Mutating a minibinder against a VHS domain protein from Rhabditida

Target sequence: MGLFGDSASPFDEYIEKVTAEHLTAENWAMILDVCDRVNSDPRAPKNALLSIRKRLNHRDPHVVLLALSVLDSCWSNCGPAFRKEVSSASFISELQSKAVHVSRFAVFFQSFYLSCG

Starting binder sequence: MLEGMFEEIEEILDEDDDDDDDSEIDLAIKEVKKRIKRAAKRLRDLMEELEENPDDDEEKKEELKEQIKENVAYLVLFVLILLILLNIRKNQ

Computed backbone of the complex, before any changes:
Amino acid sequence: MGLFGDSASPFDEYIEKVTAEHLTAENWAMILDVCDRVNSDPRAPKNALLSIRKRLNHRDPHVVLLALSVLDSCWSNCGPAFRKEVSSASFISELQSKAVHVSRFAVFFQSFYLSCG
Amino acid sequence: MLEGMFEEIEEILDEDDDDDDDSEIDLAIKEVKKRIKRAAKRLRDLMEELEENPDDDEEKKEELKEQIKENVAYLVLFVLILLILLNIRKNQ
Repeated sequence: MGLFGDSASPFDEYIEKVTAEHLTAENWAMILDVCDRVNSDPRAPKNALLSIRKRLNHRDPHVVLLALSVLDSCWSNCGPAFRKEVSSASFISELQSKAVHVSRFAVFFQSFYLSCG
Repeated sequence: MLEGMFEEIEEILDEDDDDDDDSEIDLAIKEVKKRIKRAAKRLRDLMEELEENPDDDEEKKEELKEQIKENVAYLVLFVLILLILLNIRKNQ
């Protein structure tokens, strides 16, 4: 995605729209439409998650709260493929690198998840 | 194994008991904490249900194990999000 200077993708645009800082509340119709788009393409779960992560790192807490609602909705509505991407070692490591306290959660998660198959 | 995870969660939830509720980041932290507490309770309930597993229902047993796995992943995700939010607030 480097050919157009800005690495915007369809998911970046959709995620930015449903997490826009001017929104006073969740737009559930738009959020559910994002979930439908995630379900339509085998590459979409990873791409959507990367876009959601960008919004979770936003300095405006309104954006972060909206992104949490999007993440939670995708978790519930986008099936095992999305949940697998969220649970991936690469995504969990990325989140953990941003945390103040590096906890043993990555170790517990990895150990528990593998043991449960 | 999961007992260590619960202990770590409780430590993280207790770490930030200052009642600084006026900022928007504090509202986000409060919401994430609520989700973590609900997920931890649900996980404990699922574990109890699995322990009470009827011997003649292997399909139910496997369903409970899958729900436990999904709840652990959800819980780890939201605890990591909480840690990120705490770091953002610290740097404000």

All structures and binding effects here were model predictions, and experiments might show something different.

1. The starting binder received G to E at position 4 and R to K at position 35. Together they were expected to help, and this mutant became the template. In the binder's first helix, G4 had only grazed target F108, whereas E4 rested against it. In the second helix, K35 kept the salt bridge to target D72 but lost arginine's packing there. The added contact with F108 may have contributed, though neither mutation was tested alone.

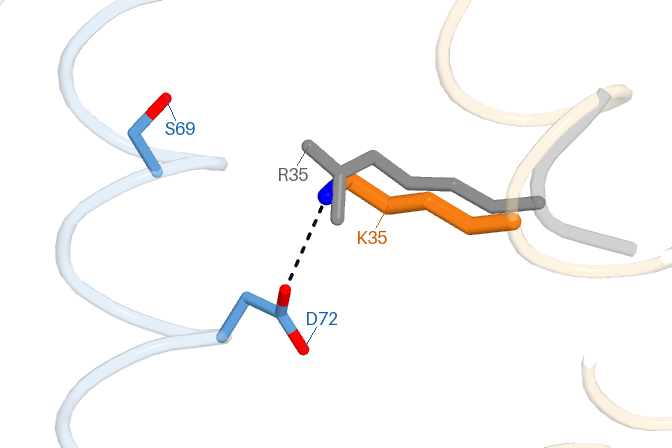
R to K at position 35 beside target S69 and D72, with the old side chain gray, the new one orange and target residues blue. Each close-up shows one of several predicted models, with close polar atoms joined by dashes; a bond that most other predictions lack is treated as absent in the text.

2. Binder F to Q at position 78, in the third helix, was expected to help greatly and was carried forward. F78 had lain against target L71, while Q78 hydrogen-bonded to neighboring target D72. An amide can satisfy a carboxylate as a phenyl ring cannot, which probably explained the gain. Elsewhere, binder E24 was no longer close to the like charge of target D60.

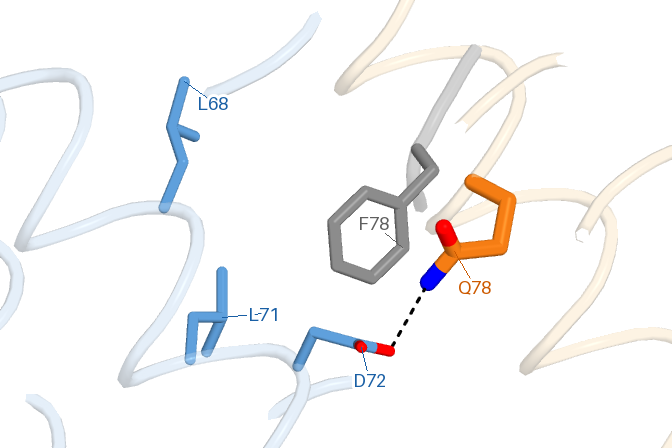
F to Q at position 78, with target L68, L71 and D72.

3. This mutant combined V to F at position 72, A to K at position 73 and L to V at position 85, all in the third helix. The set was expected to help and entered the template. Binder F72 kept valine's contact with target F112 and traded F109 for F108 and S111. Binder K73 stayed on target W75, left F109 and reached S87 and F112. The smaller V85 held target L65 but released L68. Fuller coverage of the target's aromatic surface was a plausible cause, although the credit could not be divided.

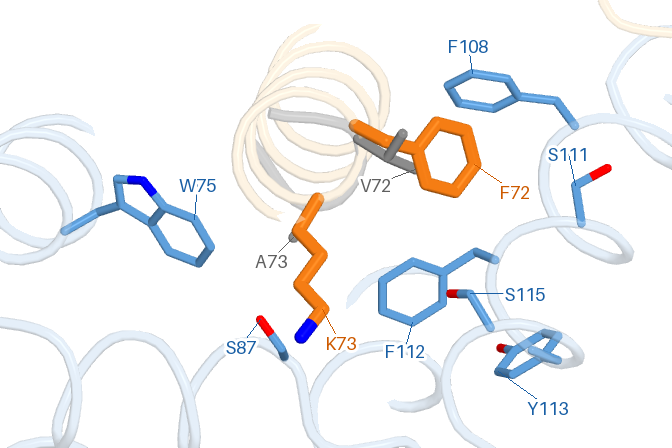
V to F at position 72 and A to K at position 73, with target W75, S87, F108, S111 and F112.

4. With I to L at position 12, no real change was expected, and the template stayed. Both isomers sat against target F105 from the binder's first helix, suggesting that the ring accepted either branching pattern.

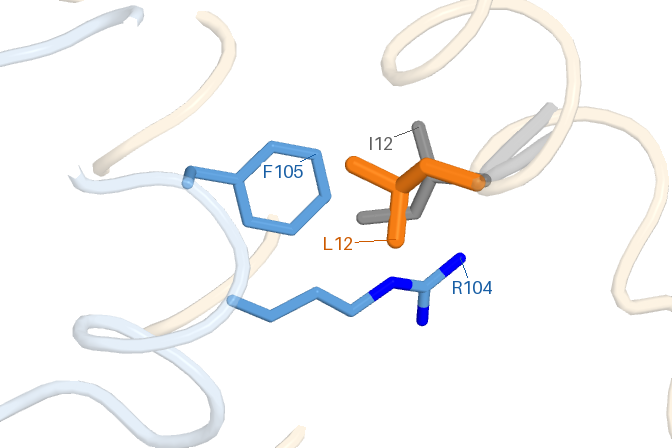
I to L at position 12, with target R104 and F105.

5. E to Q at position 24, L to F at position 80 and L to K at position 83 were jointly expected to hurt, so they were discarded. Binder Q24 kept the hydrogen bond to target H62 but stopped packing there and on L65. Binder F80 still met target I92, L95 and Q96, yet lost F109. Binder K83 retained target A99 while losing F105 and the backbone hydrogen bond to V100. A bulky ring and a charge may have fitted this largely nonpolar surface less well than the leucines.

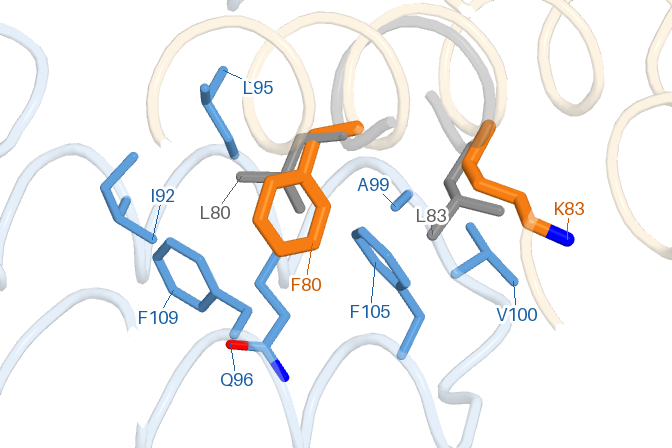
L to F at position 80 and L to K at position 83, with target I92, L95, Q96, A99, V100, F105 and F109.

6. Next came M to N at position 1, K to R at position 35 and V to T at position 76. This combination was expected to help and became the template. The binder's first residue remained marginal, skimming target V107. Restored R35 both packed against target D72 and formed the salt bridge. Binder T76, similar in shape to valine but more polar, kept target F109 and F112 and gave up F108. Arginine's broader contact might have mattered, but the contacts did not single out a cause.

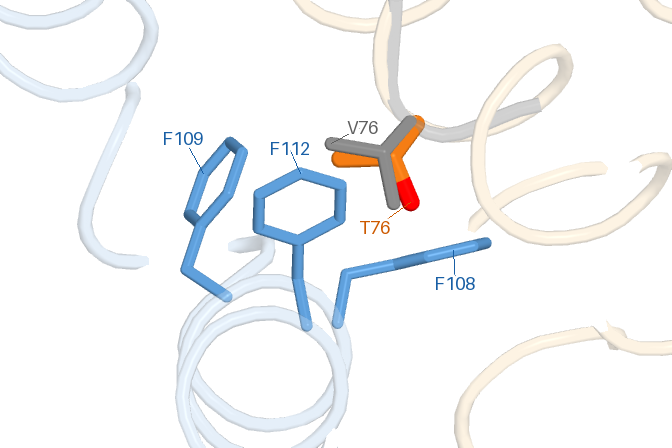
V to T at position 76, with target F108, F109 and F112.

7. Pairing N to L at position 1 with Y to L at position 74 was expected to hurt badly, and the pair was dropped. Binder residue 1 only brushed target V107 in either form. In the third helix, L74 preserved contact with target W75 but could not replace tyrosine's hydrogen bond to target D72. That missing bond was the likelier cause, though it was not isolated.

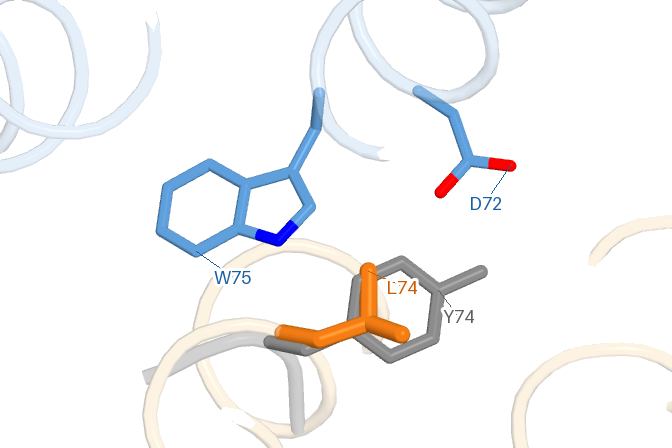
Y to L at position 74, with target D72 and W75.

8. E to Q at position 70 was expected to make little difference and was not kept. Binder E70, in the third helix, had formed a salt bridge with target R83, while neutral Q70 hardly reached R83 or W75. The bridge apparently added little, as is common when water competes for charged groups.

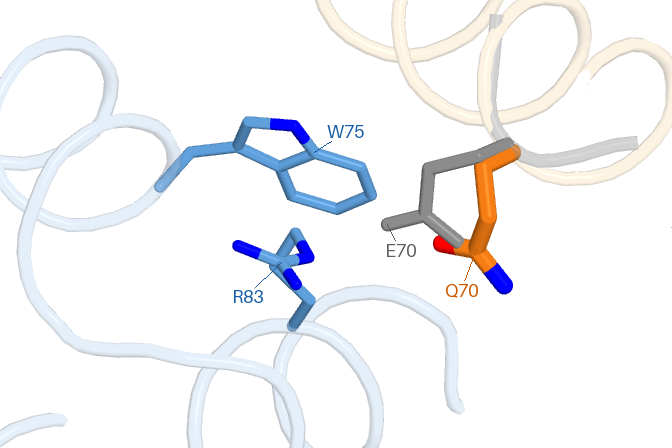
E to Q at position 70, with target W75 and R83.

9. For E to V at position 70, the expected effect was again negligible, leaving the template unchanged. Binder V70 lost the salt bridge and made only glancing contact with target W75 and R83. The position seemed to need neither charge nor polarity.

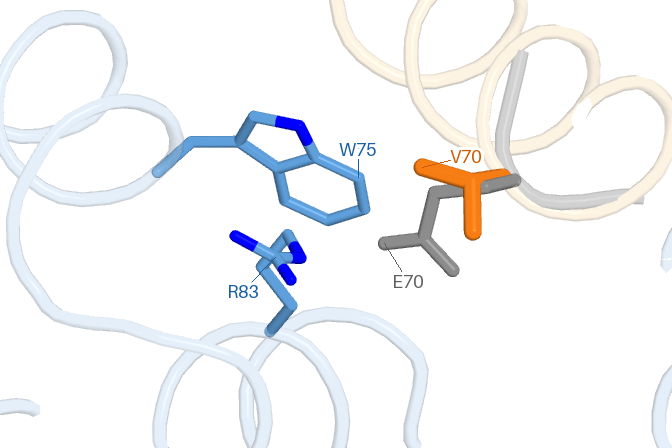
E to V at position 70, with target W75 and R83.

10. N to S at position 1, D to E at position 45 and K to Q at position 73 were together expected neither to help nor to hurt, and were not retained. Binder residue 1 stayed peripheral, and residue 45, in the second helix, had no lasting target contact. Binder Q73 touched target W75, S87 and F112 just as lysine had, suggesting that reach mattered more than charge there.

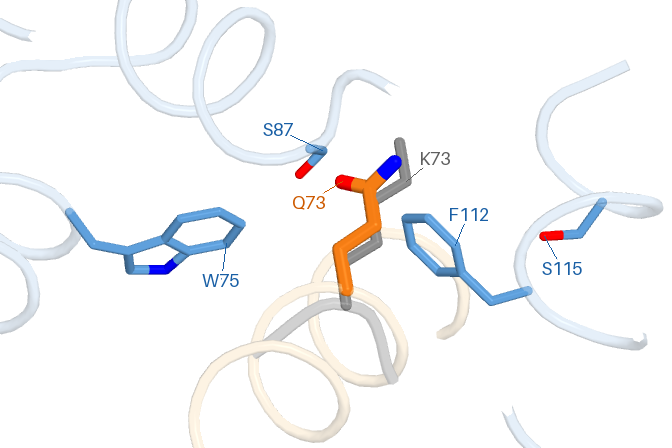
K to Q at position 73, with target W75, S87 and F112.

11. The mutant carrying E to Y at position 15, L to Q at position 80 and N to L at position 87 was expected to hurt and was set aside. In the loop after the binder's first helix, Y15 lost the salt bridge to target R104 and found no steady replacement. Polar Q80 kept target L95 and Q96 but lost the hydrophobic I92 and F109. Binder L87 still lay against target A99 and V100, without asparagine's hydrogen bond to the backbone of target K98. Any of these losses could have contributed.

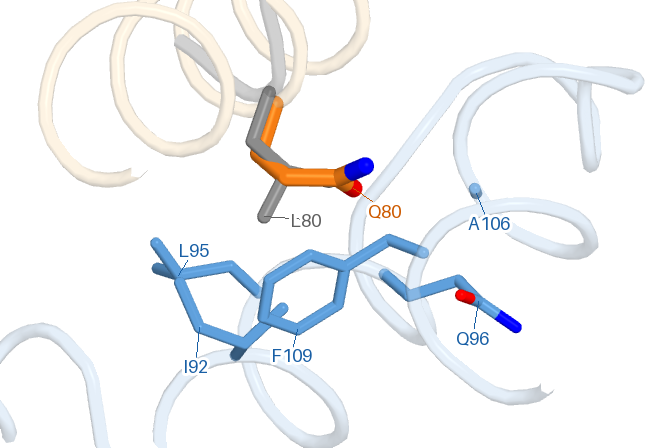
L to Q at position 80, with target I92, L95, Q96 and F109.

12. With E to L at position 70 and K to R at position 90, binding was expected to stay about level, so the template stood. Binder L70 exchanged the salt bridge for packing against target W75 and R83. Near the binder's C terminus, R90 settled onto target V100, which lysine had scarcely reached. Extra contact at these margins seemed to bring no net benefit.

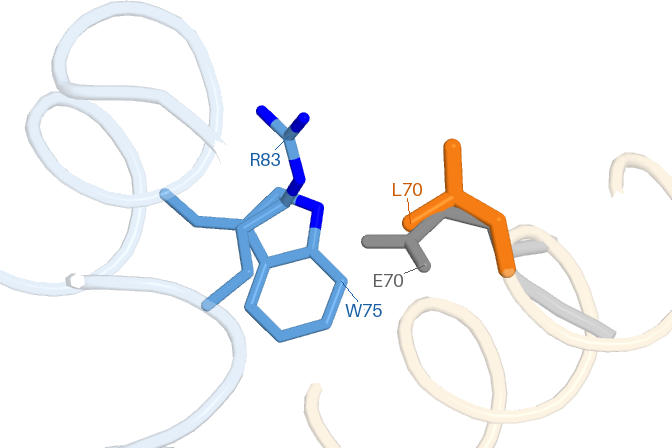
E to L at position 70, with target W75 and R83.

13. E to A at position 24, K to A at position 73 and N to K at position 87 were expected to hurt as a group and were rejected. Binder A24 lost its hold on target H62 and L65, including the hydrogen bond to H62. Binder A73 touched target F109 and Y113 instead of W75, S87 and F112. Binder K87 kept target V100 but lost A99 and the bond to the K98 backbone. Shorter side chains and missing hydrogen bonds probably shared the cost.

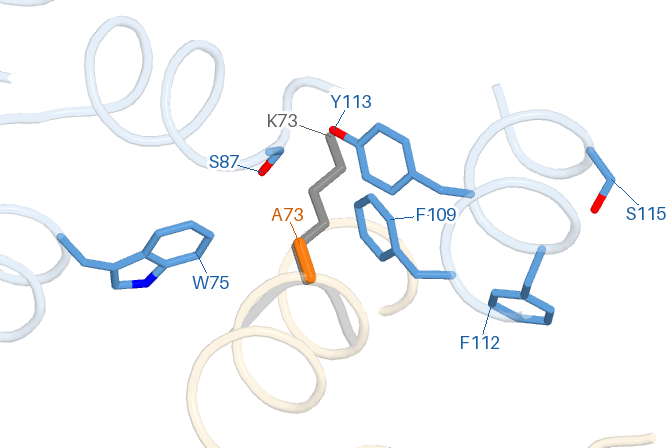
K to A at position 73, with target W75, S87, F109, F112 and Y113.

14. After E to L at position 15, E to D at position 51 and F to V at position 72, little overall change was expected, and none was adopted. Binder L15 replaced the salt bridge to target R104 with packing on target H101 and F105. Residue 51, in the second helix, stayed clear of the target. Binder V72 left target F108, S111 and F112 for S115. Gains and losses may have cancelled, or neither E15 nor F72 was essential.

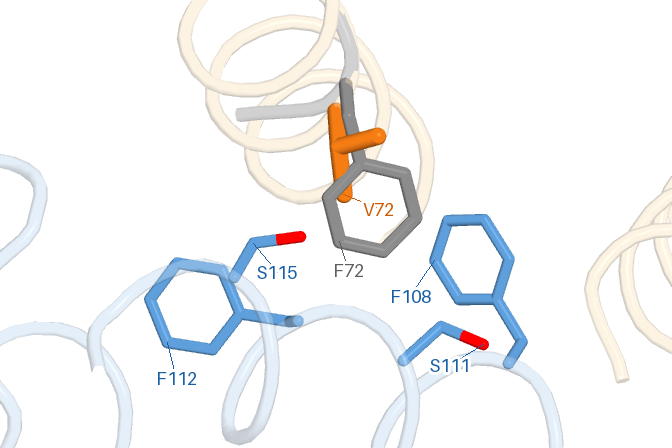
F to V at position 72, with target F108, S111, F112 and S115.

15. L to Y at position 86 was expected to be roughly neutral and was left out. From late in the binder's third helix, both side chains merely skirted target V100, so the larger ring apparently had little to engage.

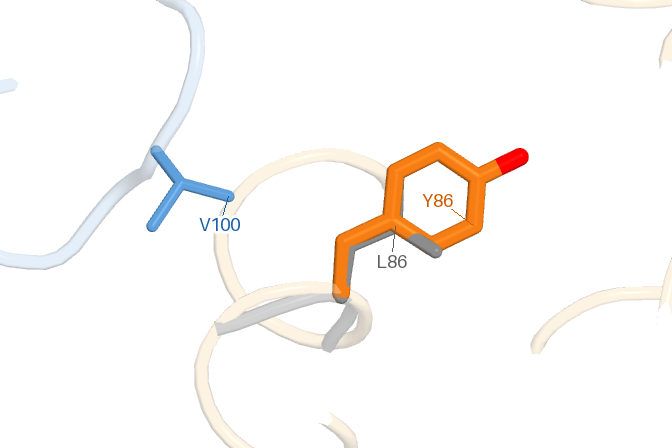
L to Y at position 86, with target V100.

16. This mutant had N to W at position 1, E to S at position 8 and E to D at position 70. The trio was expected to hurt, and the template remained. Binder W1 gained contact with target S111. In the first helix, S8 kept target F105 but swapped the salt bridge with target R104 for a hydrogen bond to its backbone. The shorter D70 lost its bridge to target R83. Since that loss had been tolerated before, suspicion fell more on S8 or W1, although E8's bridge had also vanished in mutant 14 without net harm.

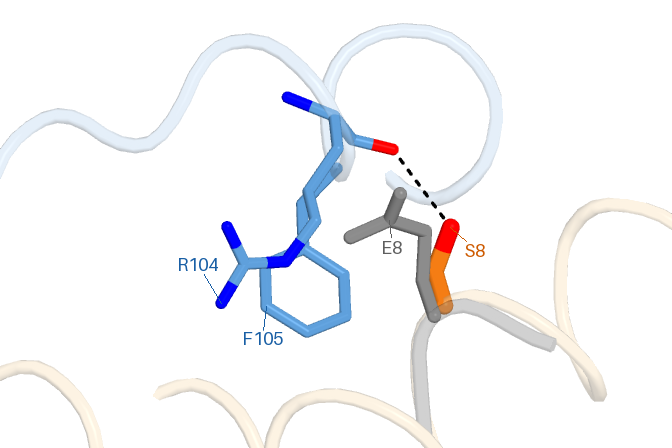
E to S at position 8, with target R104 and F105.

17. E to L at position 8, E to K at position 70 and Y to Q at position 74 were expected to hurt in combination and were not carried forward. Binder L8 lay against target R104, F105 and F108 but formed no salt bridge. Binder K70 placed a positive charge beside target R83. Binder Q74 stayed on target W75 and hydrogen-bonded to target S76 instead of D72. Charge repulsion and the lost polar pairings were all plausible causes.

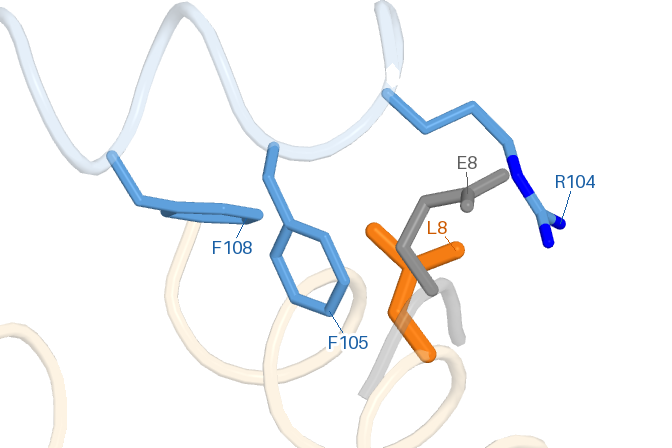
E to L at position 8, with target R104, F105 and F108.

Mutant 6 was the best design overall, with a confidently modelled interface and much better predicted binding than the start. It carried N1, E4, F72, K73, T76, Q78 and V85, with position 35 back at arginine.

Final binder sequence: NLEEMFEEIEEILDEDDDDDDDSEIDLAIKEVKKRIKRAAKRLRDLMEELEENPDDDEEKKEELKEQIKENFKYLTLQVLILLIVLNIRKNQ

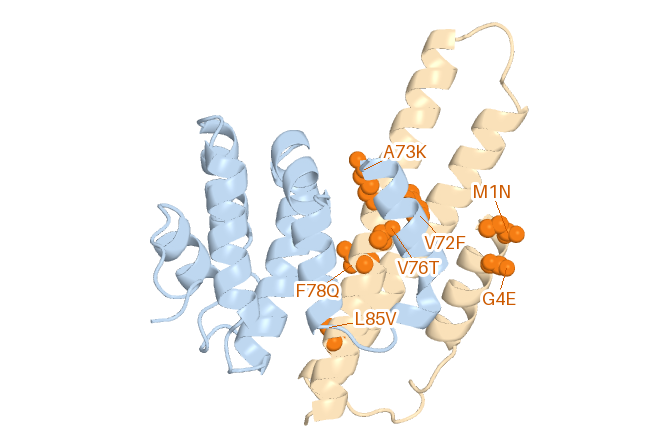
The final complex, with the target pale blue, the binder pale orange and side chains that differ from the start as orange spheres.

The predictions favored a binder whose third helix combined nonpolar packing with polar partners for target D72. Binder Q78 and Y74 donated hydrogen bonds to that carboxylate, and R35 supplied a salt bridge from the second helix. Glutamine at 78 had the clearest support, giving a large expected gain on its own. Both mutants lacking Y74 were expected to hurt, though each carried other mutations.

Around this polar site, the predictions favored leucine at binder positions 80 and 83, against target I92, L95, F109, A99 and F105. Binder I81, I84, V85 and I88 covered the target's V64, L65 and L68 patch, while M5, I9, I12, F72, L75, T76 and V79 met its phenylalanines. Position 73 appeared to suit a long side chain, either K or Q. Binder E24 and N87 provided hydrogen bonds to target H62 and the K98 backbone, and E8 paired with target R104.

The predictions argued against phenylalanine at binder position 78 and, less certainly because the mutations came in groups, against replacing L80, L83, Y74, E8, E24 or N87, or putting a positive charge beside target R83. Position 12 accepted I or L, position 86 accepted L or Y, and position 70 tolerated neutral residues without any expected gain.